Changing a nanobody against a hydrogenase maturation protease

The target is a hydrogenase maturation protease from unclassified Candidatus Altiarchaeales.

Target sequence, possibly one domain of the protein: MDINKKILICAIGNKIMSDDGFGQHVLDFLESGEFKNLPGNVEFADFATANFTMANLLEDYDAVIFVDVIKKGDVPGTIHEIEIKREDIREDINMSDLYSFSFHESRLEELIVFARKMNYLPGRVFIIGCEPKVVEPGVDLSPEVEKSAGKVARRVLELVNEKFKR

Starting nanobody, numbered sequentially rather than by an antibody scheme: QVQLQESGGGLVQAGGSLRLSCAASGSILRISTMGWYRQAPGKEREFVAGIYNRRKTVYADSVKGRFTISRDNDTVYLQMNSLKPEDTAVYYCAANVRPRRMDFFNFDYWGQGTQVTVSS

Predicted structure:
Amino acid sequence: MDINKKILICAIGNKIMSDDGFGQHVLDFLESGEFKNLPGNVEFADFATANFTMANLLEDYDAVIFVDVIKKGDVPGTIHEIEIKREDIREDINMSDLYSFSFHESRLEELIVFARKMNYLPGRVFIIGCEPKVVEPGVDLSPEVEKSAGKVARRVLELVNEKFKR
Amino acid sequence: QVQLQESGGGLVQAGGSLRLSCAASGSILRISTMGWYRQAPGKEREFVAGIYNRRKTVYADSVKGRFTISRDNDTVYLQMNSLKPEDTAVYYCAANVRPRRMDFFNFDYWGQGTQVTVSS
């Protein structure tokens, strides 16, 4: 890992709505066991359902990895990974273009666009997550989504350790 | 066991200013996040402002531009300017000791609160 890079791992979702708490579960997993080997340049955040007024919290990171459920109409538990470079987001892009990208009612796309416009967005942006199965009151993940939480946590660790170059 | 003690509340005329302070004690771990919530009579407790470490700040829309959060070690401050009657509430200090984690929605420790009353 490049110890000069600052990386934010950011959970998105509602932790009391079953699979919509996926991001927080992945964050809890990453913070518990294997993190004793991670350097101090990795930080964590829980943005809940995201609000664009939190965009300034992204400032001064070289990369952000958002962990959220991603609805593309695939089988529950299917893992999706999306990489966005800051320079690839046009300043004139509107929210409707990003909205068609996700079926989830999260405001993550609004946050990303606003952060870009205000010059808070890190140069490298990742969105990683899985297809949800159950979104209703509850604190537990469905079995398929719980399996994917472990896989996504390992993928986040790989990104931190291998893909962020200066 | 972290203890949070607020001070600086009181009665002020609309348009006036108050500065709240909150000192934390008893923490072995570094306090990562501190913040302020408020609760008006008959309403739910709502977020006002938060600060992660020394520099990452976030504000509720209703107070942005009027309130400033700042921090010196384990003491957090809330400078409240241009106060309005709708700012009347009990203000609660809150803190997290989870290192390297920004979380303004789930606080581990809470103060007893200090009353702010803004007369019209």

All structures and outcomes here are computed predictions, untested in the laboratory.

Variant 1. The binder's Ile28, in CDR1, makes no steady contact with the target. What does I28D do?

Prediction: The variant outperforms the starting design in silico and becomes the parent, the best design so far, on which further changes are made. Asp28 has no steady target contact either, so contacts do not explain the gain.

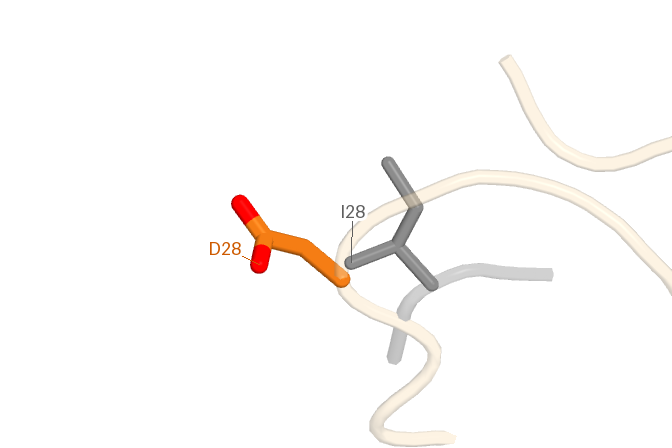
I28D, with the old side chain gray and the new one orange; target residues, blue in other close-ups, are too distant to appear. In every panel, a dashed line is a polar contact in that particular model; the description keeps to bonds found in a majority of the models.

Variant 2. In CDR3, Arg100 and Met102 pair with the target's backbone at Phe44 and Asp46, Arg101 forms salt bridges with target Asp28 and Glu31, and Phe105 rests on target Phe47, Ala48 and Met54. What follows from R100Y, R101I, M102K and F105A together?

Prediction: Predicted affinity decreases sharply, and the binder can no longer be placed reliably. Lost salt bridges, lost aromatic packing and a lysine in a nonpolar spot could all contribute.

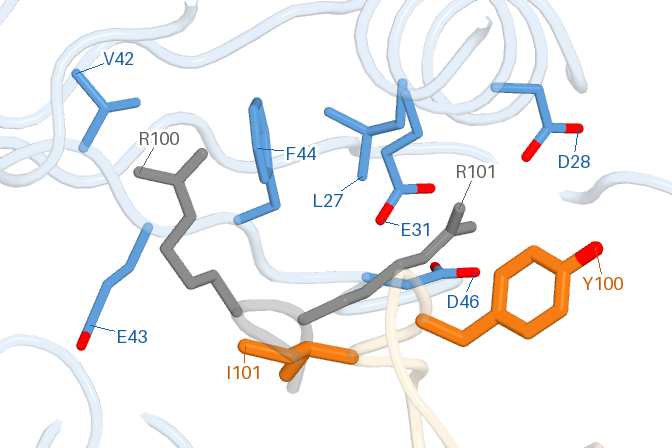
R100Y and R101I laid onto the parent's pose, near target Asp28, Glu31 and Phe44.

Variant 3. In CDR2, Tyr52 hydrogen-bonds to target Glu43, and the backbone of Thr57 to target Asn56. In CDR3, Asp103 lies near the like-charged target Asp46, and Phe104 touches target Leu57. How do Y52F, T57D, D103G and F104W fare?

Prediction: This variant is far inferior by the score, and its position on the target is uncertain. Glycine may loosen CDR3, or tryptophan may crowd the interface, but no single change can be blamed.

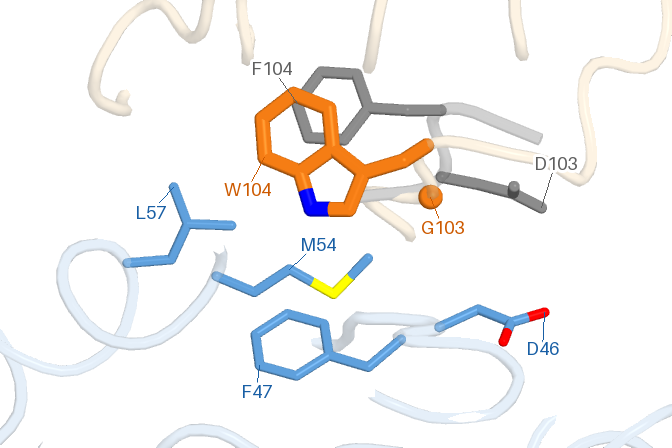
F104W and D103G, with target Asp46, Phe47, Met54 and Leu57.

Variant 4. Asp108 in CDR3 has no lasting contact with the target. What is the effect of D108E?

Prediction: Predicted affinity is about the same, and the parent stays. Glu108 keeps the charge and also finds no target partner, which probably makes its extra length unimportant.

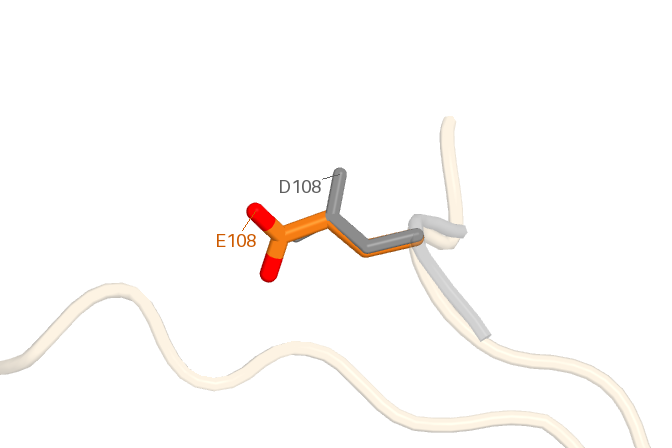
D108E, with no target residue near enough to draw.

Variant 5. Asn106 in CDR3 only grazes target Lys15 and Asp46. What happens with N106H?

Prediction: The variant is level with the parent in silico and is not kept. His106 lies against target Lys15 and hydrogen-bonds to target Asp46, which binder Asp103 now also packs against. These added contacts may only repay the cost of displacing water from polar groups.

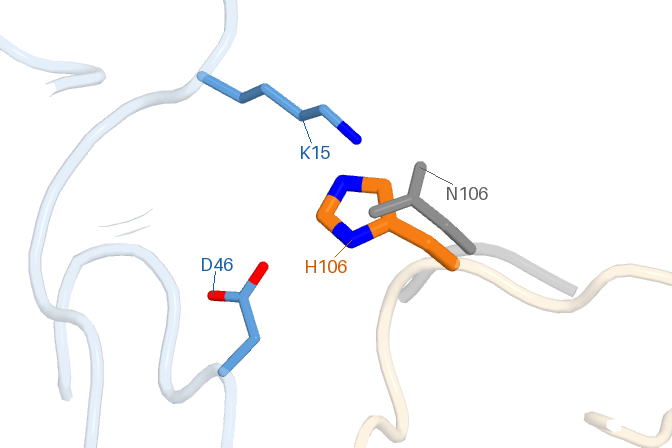
N106H beside target Lys15 and Asp46.

Variant 6. The binder's Asp103 holds a negative charge close to that of target Asp46. How does D103S compare?

Prediction: The predicted effect is neutral, so Asp103 remains. Ser103 just brushes target Asp46, while binder Asn106 engages target Lys15 and Asp46. Binder Thr57 loses its bond to target Asn56, and binder Arg100 its packing against target Glu43. These losses may offset any relief from repulsion.

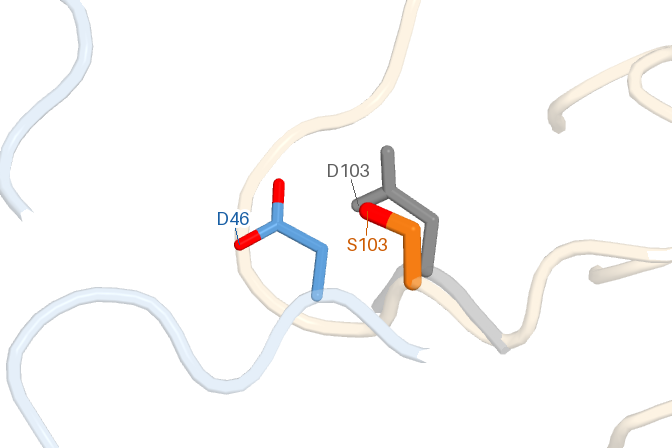
D103S beside target Asp46.

Variant 7. The binder's Phe105 covers target Phe47, Ala48 and Met54. What does F105L do?

Prediction: The two designs are comparable by the score, and the parent is retained. Leu105 touches only target Ala48, which suggests that a smaller hydrophobic side chain can suffice here.

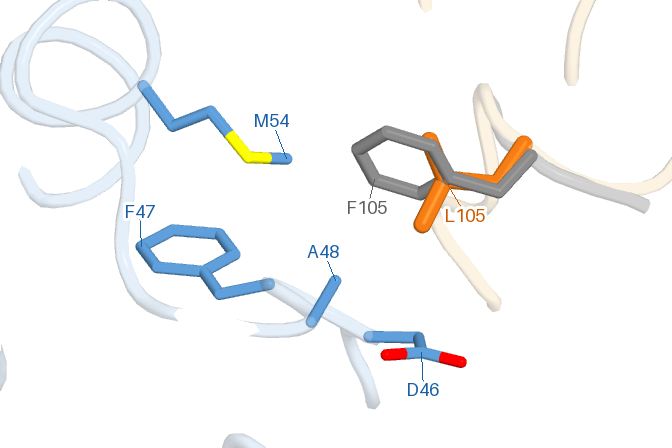
F105L, with target Asp46, Phe47, Ala48 and Met54.

Variant 8. In CDR2, Asn53 skims target Glu43, while Lys56 hydrogen-bonds to the backbone of target Leu57 and Glu59 and leans on target Leu57 and Tyr61. Binder Asp103 and Phe105 sit as just described. What comes of N53G, K56N, D103N and F105H?

Prediction: The set is predicted to impair binding severely, and no dependable binding geometry emerges. Asparagine may be too short to replace the lysine, and histidine too polar for the hydrophobic patch, though their effects cannot be separated.

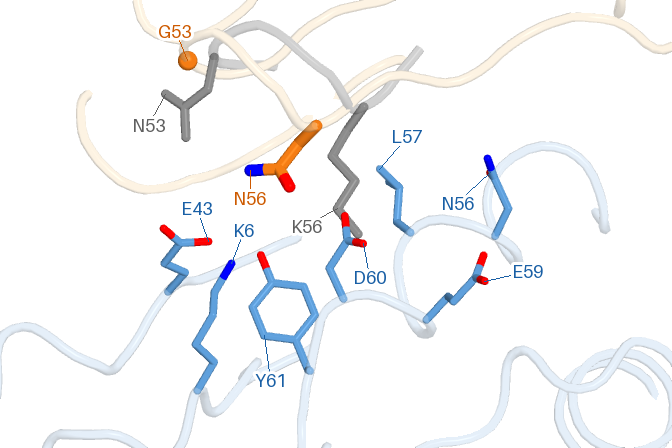
K56N and N53G, with target residues including Glu43, Leu57, Glu59 and Tyr61.

Variant 9. The binder's Arg100 hydrogen-bonds to the backbone of target Pro39 and Val42, lies along target Glu43, and pairs its own backbone with that of target Phe44. What is the effect of R100L alone?

Prediction: The predicted effect is strongly negative, leaving no trustworthy placement of the binder. Leucine's side chain cannot donate hydrogen bonds, so arginine's hold on the target's backbone carbonyls probably anchors CDR3.

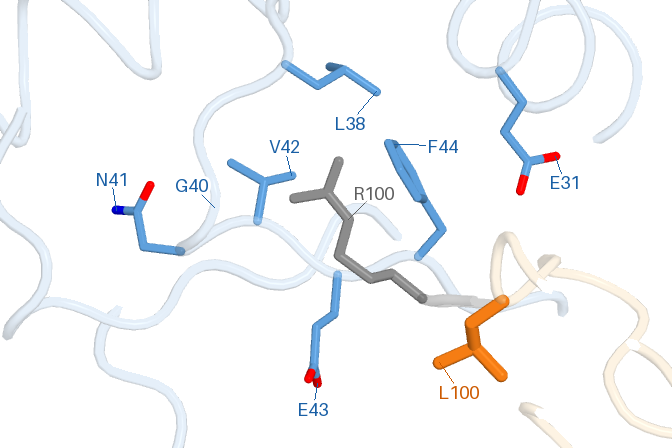
R100L laid onto the parent's pose, near target Val42, Glu43 and Phe44.

Variant 10. The binder's Lys56 bonds to the backbone of target Leu57 and Glu59 and touches target Tyr61. How does K56L fare?

Prediction: It underperforms the parent in silico. Leu56 sits against target Leu57 and Asp60 without those hydrogen bonds. This acidic edge of the target likely suits a positive, hydrogen-bonding tip better than plain hydrocarbon.

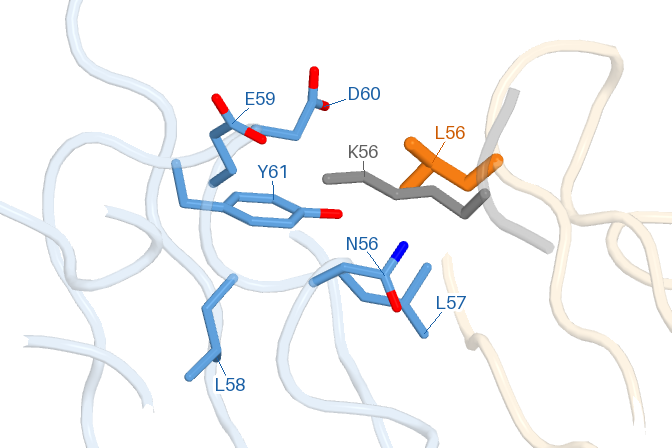
K56L, with target residues Asn56 through Tyr61.

Variant 11. Binder Asn53 lightly touches target Glu43, and binder Thr57 bonds to target Asn56. In CDR3, Arg98 forms a salt bridge with target Asp28, and Phe105 covers its hydrophobic patch. What do N53F, T57Y, R98S and F105Y do?

Prediction: Predicted affinity decreases. Tyr57 and Tyr105 preserve the old contacts, but Phe53 and Ser98 make no steady ones. Target Glu43 trades binder Tyr52 for a salt bridge with binder Arg55, and binder Lys56 loses its bond to target Leu57. Losing the Arg98 salt bridge is one plausible cause among several.

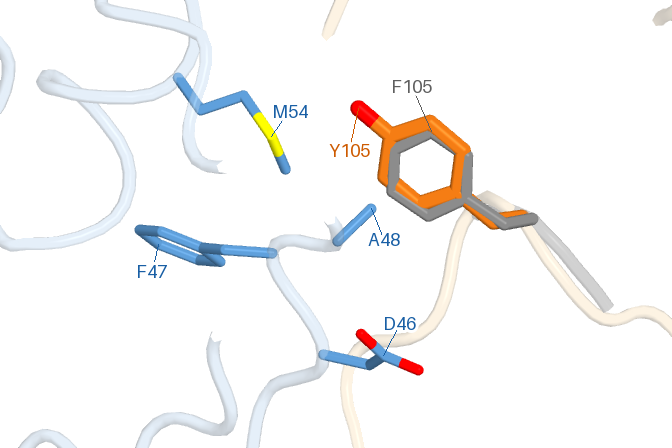
F105Y, with target Asp46, Phe47, Ala48 and Met54.

Variant 12. The binder's Arg101 forms salt bridges with Asp28 and Glu31 on a target helix and packs against target Leu27, Glu31 and Phe44. What happens with R101H?

Prediction: Computed affinity is essentially unchanged, and Arg101 stays. His101 hydrogen-bonds to target Glu31 and still lies against it and target Phe44. A flat polar side chain apparently serves here without the salt bridges.

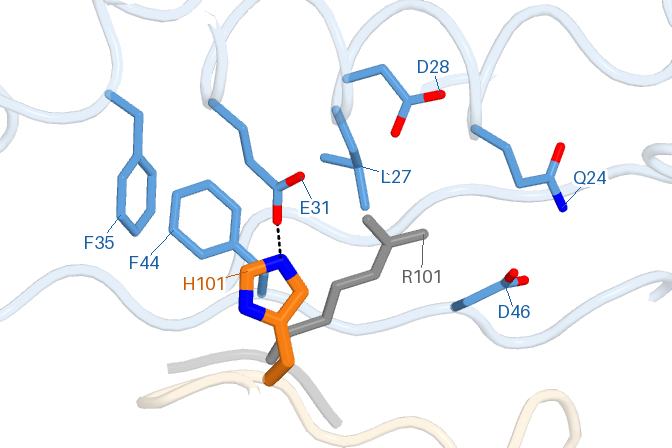
R101H, with target residues including Leu27, Asp28, Glu31 and Phe44.

Variant 13. The binder's Met102 pairs its backbone with target Phe44 and Asp46, and its side chain meets target Ala45 and Leu57. How does M102W compare?

Prediction: The variant underperforms by a wide margin in silico. Trp102 keeps those contacts, adds target Leu8, Phe47 and Tyr61, and hydrogen-bonds to that tyrosine. However, binder Arg100 swaps its bond to target Val42 for one to Leu38 and no longer packs against target Glu43, while binder Lys56 loses its packing against target Leu57. The bulky ring may win its contacts by displacing more valuable ones.

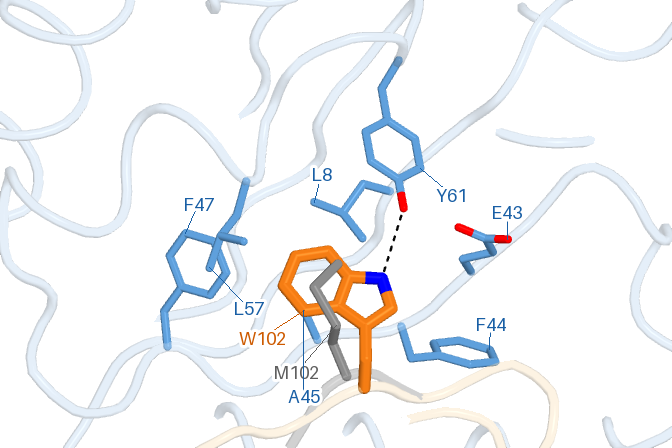
M102W, with target residues including Leu8, Ala45, Leu57 and Tyr61.

Variant 14. Leu29 in CDR1 and Val97 in CDR3 have no steady target contacts. In CDR2, Tyr52 hydrogen-bonds to target Glu43, and Arg55 sits near the like-charged target Lys6. What follows from L29S, Y52F, R55D and V97L?

Prediction: The combination is predicted to improve binding and becomes the new parent. Phe52 only grazes target Glu43, and the other new residues make no steady contact. The binder's framework Phe47 and CDR2 Val58 now reach target Thr53. Binder Lys56 leaves target Leu57 and Glu59 for a salt bridge with target Glu43, though it also nears target Lys6. Removing the Arg55 repulsion may let CDR2 settle differently, but no change can be credited alone.

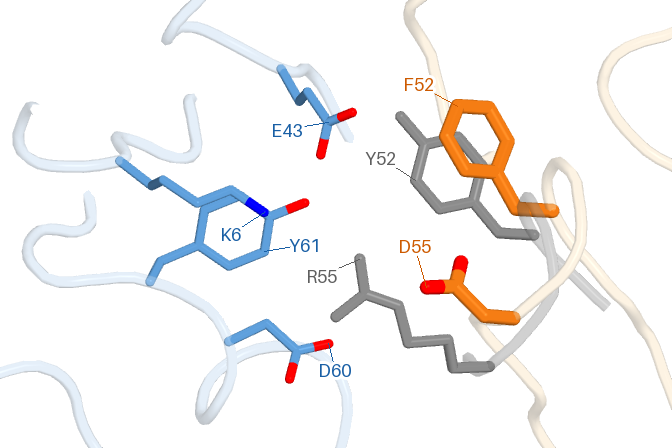
Y52F and R55D, with target Lys6, Glu43, Asp60 and Tyr61.

Variant 15. In this parent's CDR2, Phe52 brushes target Glu43, Lys56 pairs with that glutamate, Thr57 bonds to target Asn56, and Val58 rests on target Thr53, Met54 and Leu57. What do F52W, K56G, T57D and V58I do?

Prediction: The result is inferior by the score. Asp57 keeps the backbone bond, but Trp52 and Gly56 make only glancing contacts, and Ile58 retains just target Leu57. Binder Phe47, Arg100 and Phe104 also lose packing. The missing salt bridge and a looser fit on the target helix may both matter.

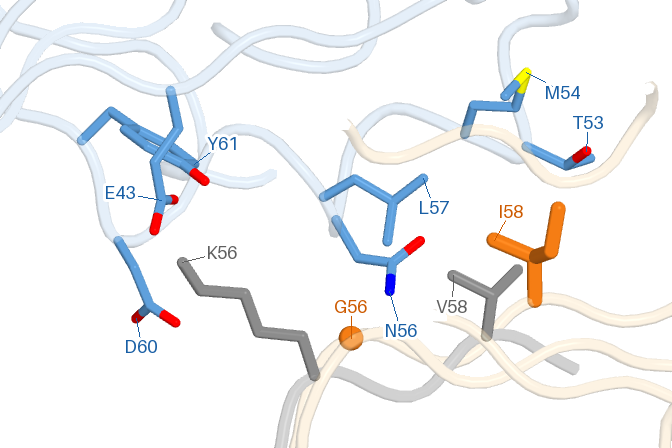
V58I and K56G, with target residues including Glu43, Thr53, Met54 and Leu57.

Variant 16. Binder Arg101 pairs with target Asp28 and Glu31, binder Phe104 now rests on target Met54, and binder Phe52 and Asn106 scarcely reach the target. How do F52N, R101H, F104Y and N106M fare?

Prediction: Predicted affinity decreases greatly. His101 keeps only target Phe44, Tyr104 meets target Leu57, Met106 skims target Ala48, and Asn52 has no steady partner. Binder Arg54 gains a salt bridge with target Glu43, but packing against target Thr53 is lost, as is that of binder Met102 against target Leu57. R101H alone was neutral in the earlier parent, so the other changes or the new context probably account for the drop.

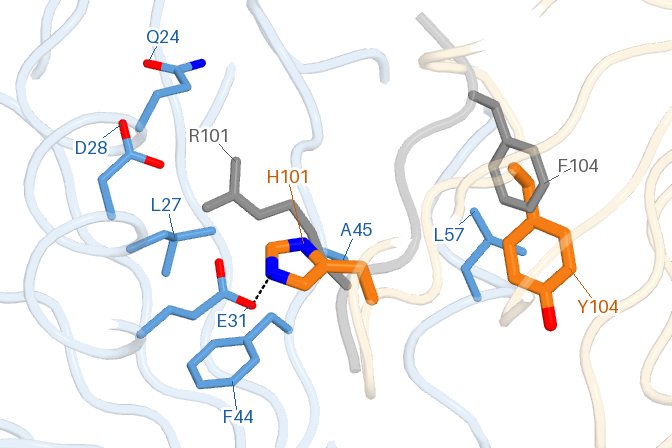
R101H and F104Y, with target residues including Asp28, Glu31, Phe44 and Leu57.

Variant 17. In CDR3, Arg98 pairs with target Asp28 and Glu31, Asp103 adjoins target Asp46, Phe105 covers target Phe47, Ala48, Asn51 and Met54, and Asn106 grazes target Lys15 and Asp46. What comes of R98N, D103E, F105G and N106R?

Prediction: The predicted effect is negative. Asn98 offers only a hydrogen bond to target Glu31, Glu103 still faces target Asp46, Gly105 loses the patch, and Arg106 brings positive charge near target Lys15. Binder Arg100 also loses its bond to target Val42. Poorer charge matching and lost packing are both likely contributors.

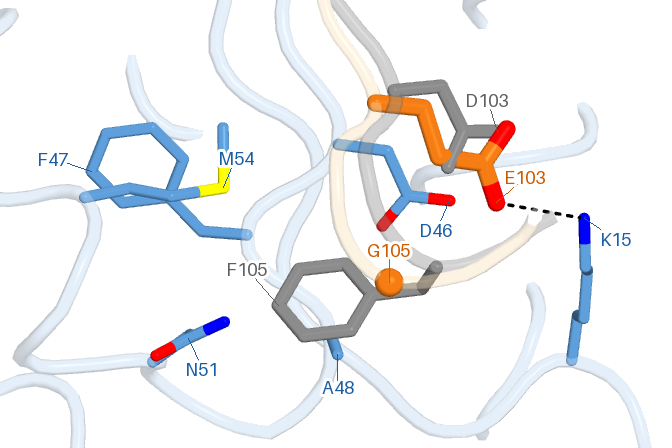
F105G and D103E, with target residues including Asp46, Phe47, Ala48 and Met54.

The best design overall is variant 14, which carries I28D, L29S, Y52F, R55D and V97L. It far outperforms the starting nanobody in silico, and its interface is modelled with confidence.

Final sequence: QVQLQESGGGLVQAGGSLRLSCAASGSDSRISTMGWYRQAPGKEREFVAGIFNRDKTVYADSVKGRFTISRDNDTVYLQMNSLKPEDTAVYYCAANLRPRRMDFFNFDYWGQGTQVTVSS

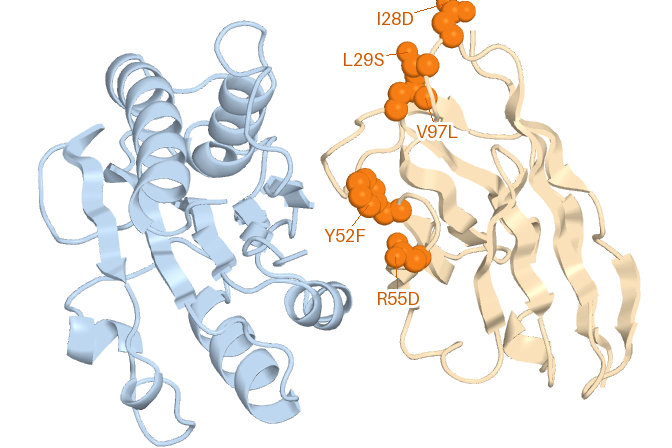
The final complex, with the target pale blue, the binder pale orange and side chains that differ from the start as orange spheres.

The predictions favor a CDR3 that pairs its backbone, at positions 100 and 102, with the target strand at Phe44 and Asp46. Single changes give the clearest support to binder Arg100, which reaches the backbone of target Pro39 and Val42, and to slim, flexible Met102, which fits against target Ala45, Leu57 and Tyr61. Binder Arg98 and Arg101 complement target Asp28 and Glu31, although histidine can serve at 101. Binder position 105 appears to suit a hydrophobic side chain, either phenylalanine or leucine.

They also favor lysine at binder position 56, beside the target's acidic residues, and nonpolar packing from binder Phe47, Val58 and Phe104 on the target helix around Thr53 and Met54. That packing, and the removal of positive charge at binder position 55, are supported only by combined changes. The changes to avoid are leucine at binder position 56 or 100, tryptophan at 102, and stripping several CDR3 contacts at once.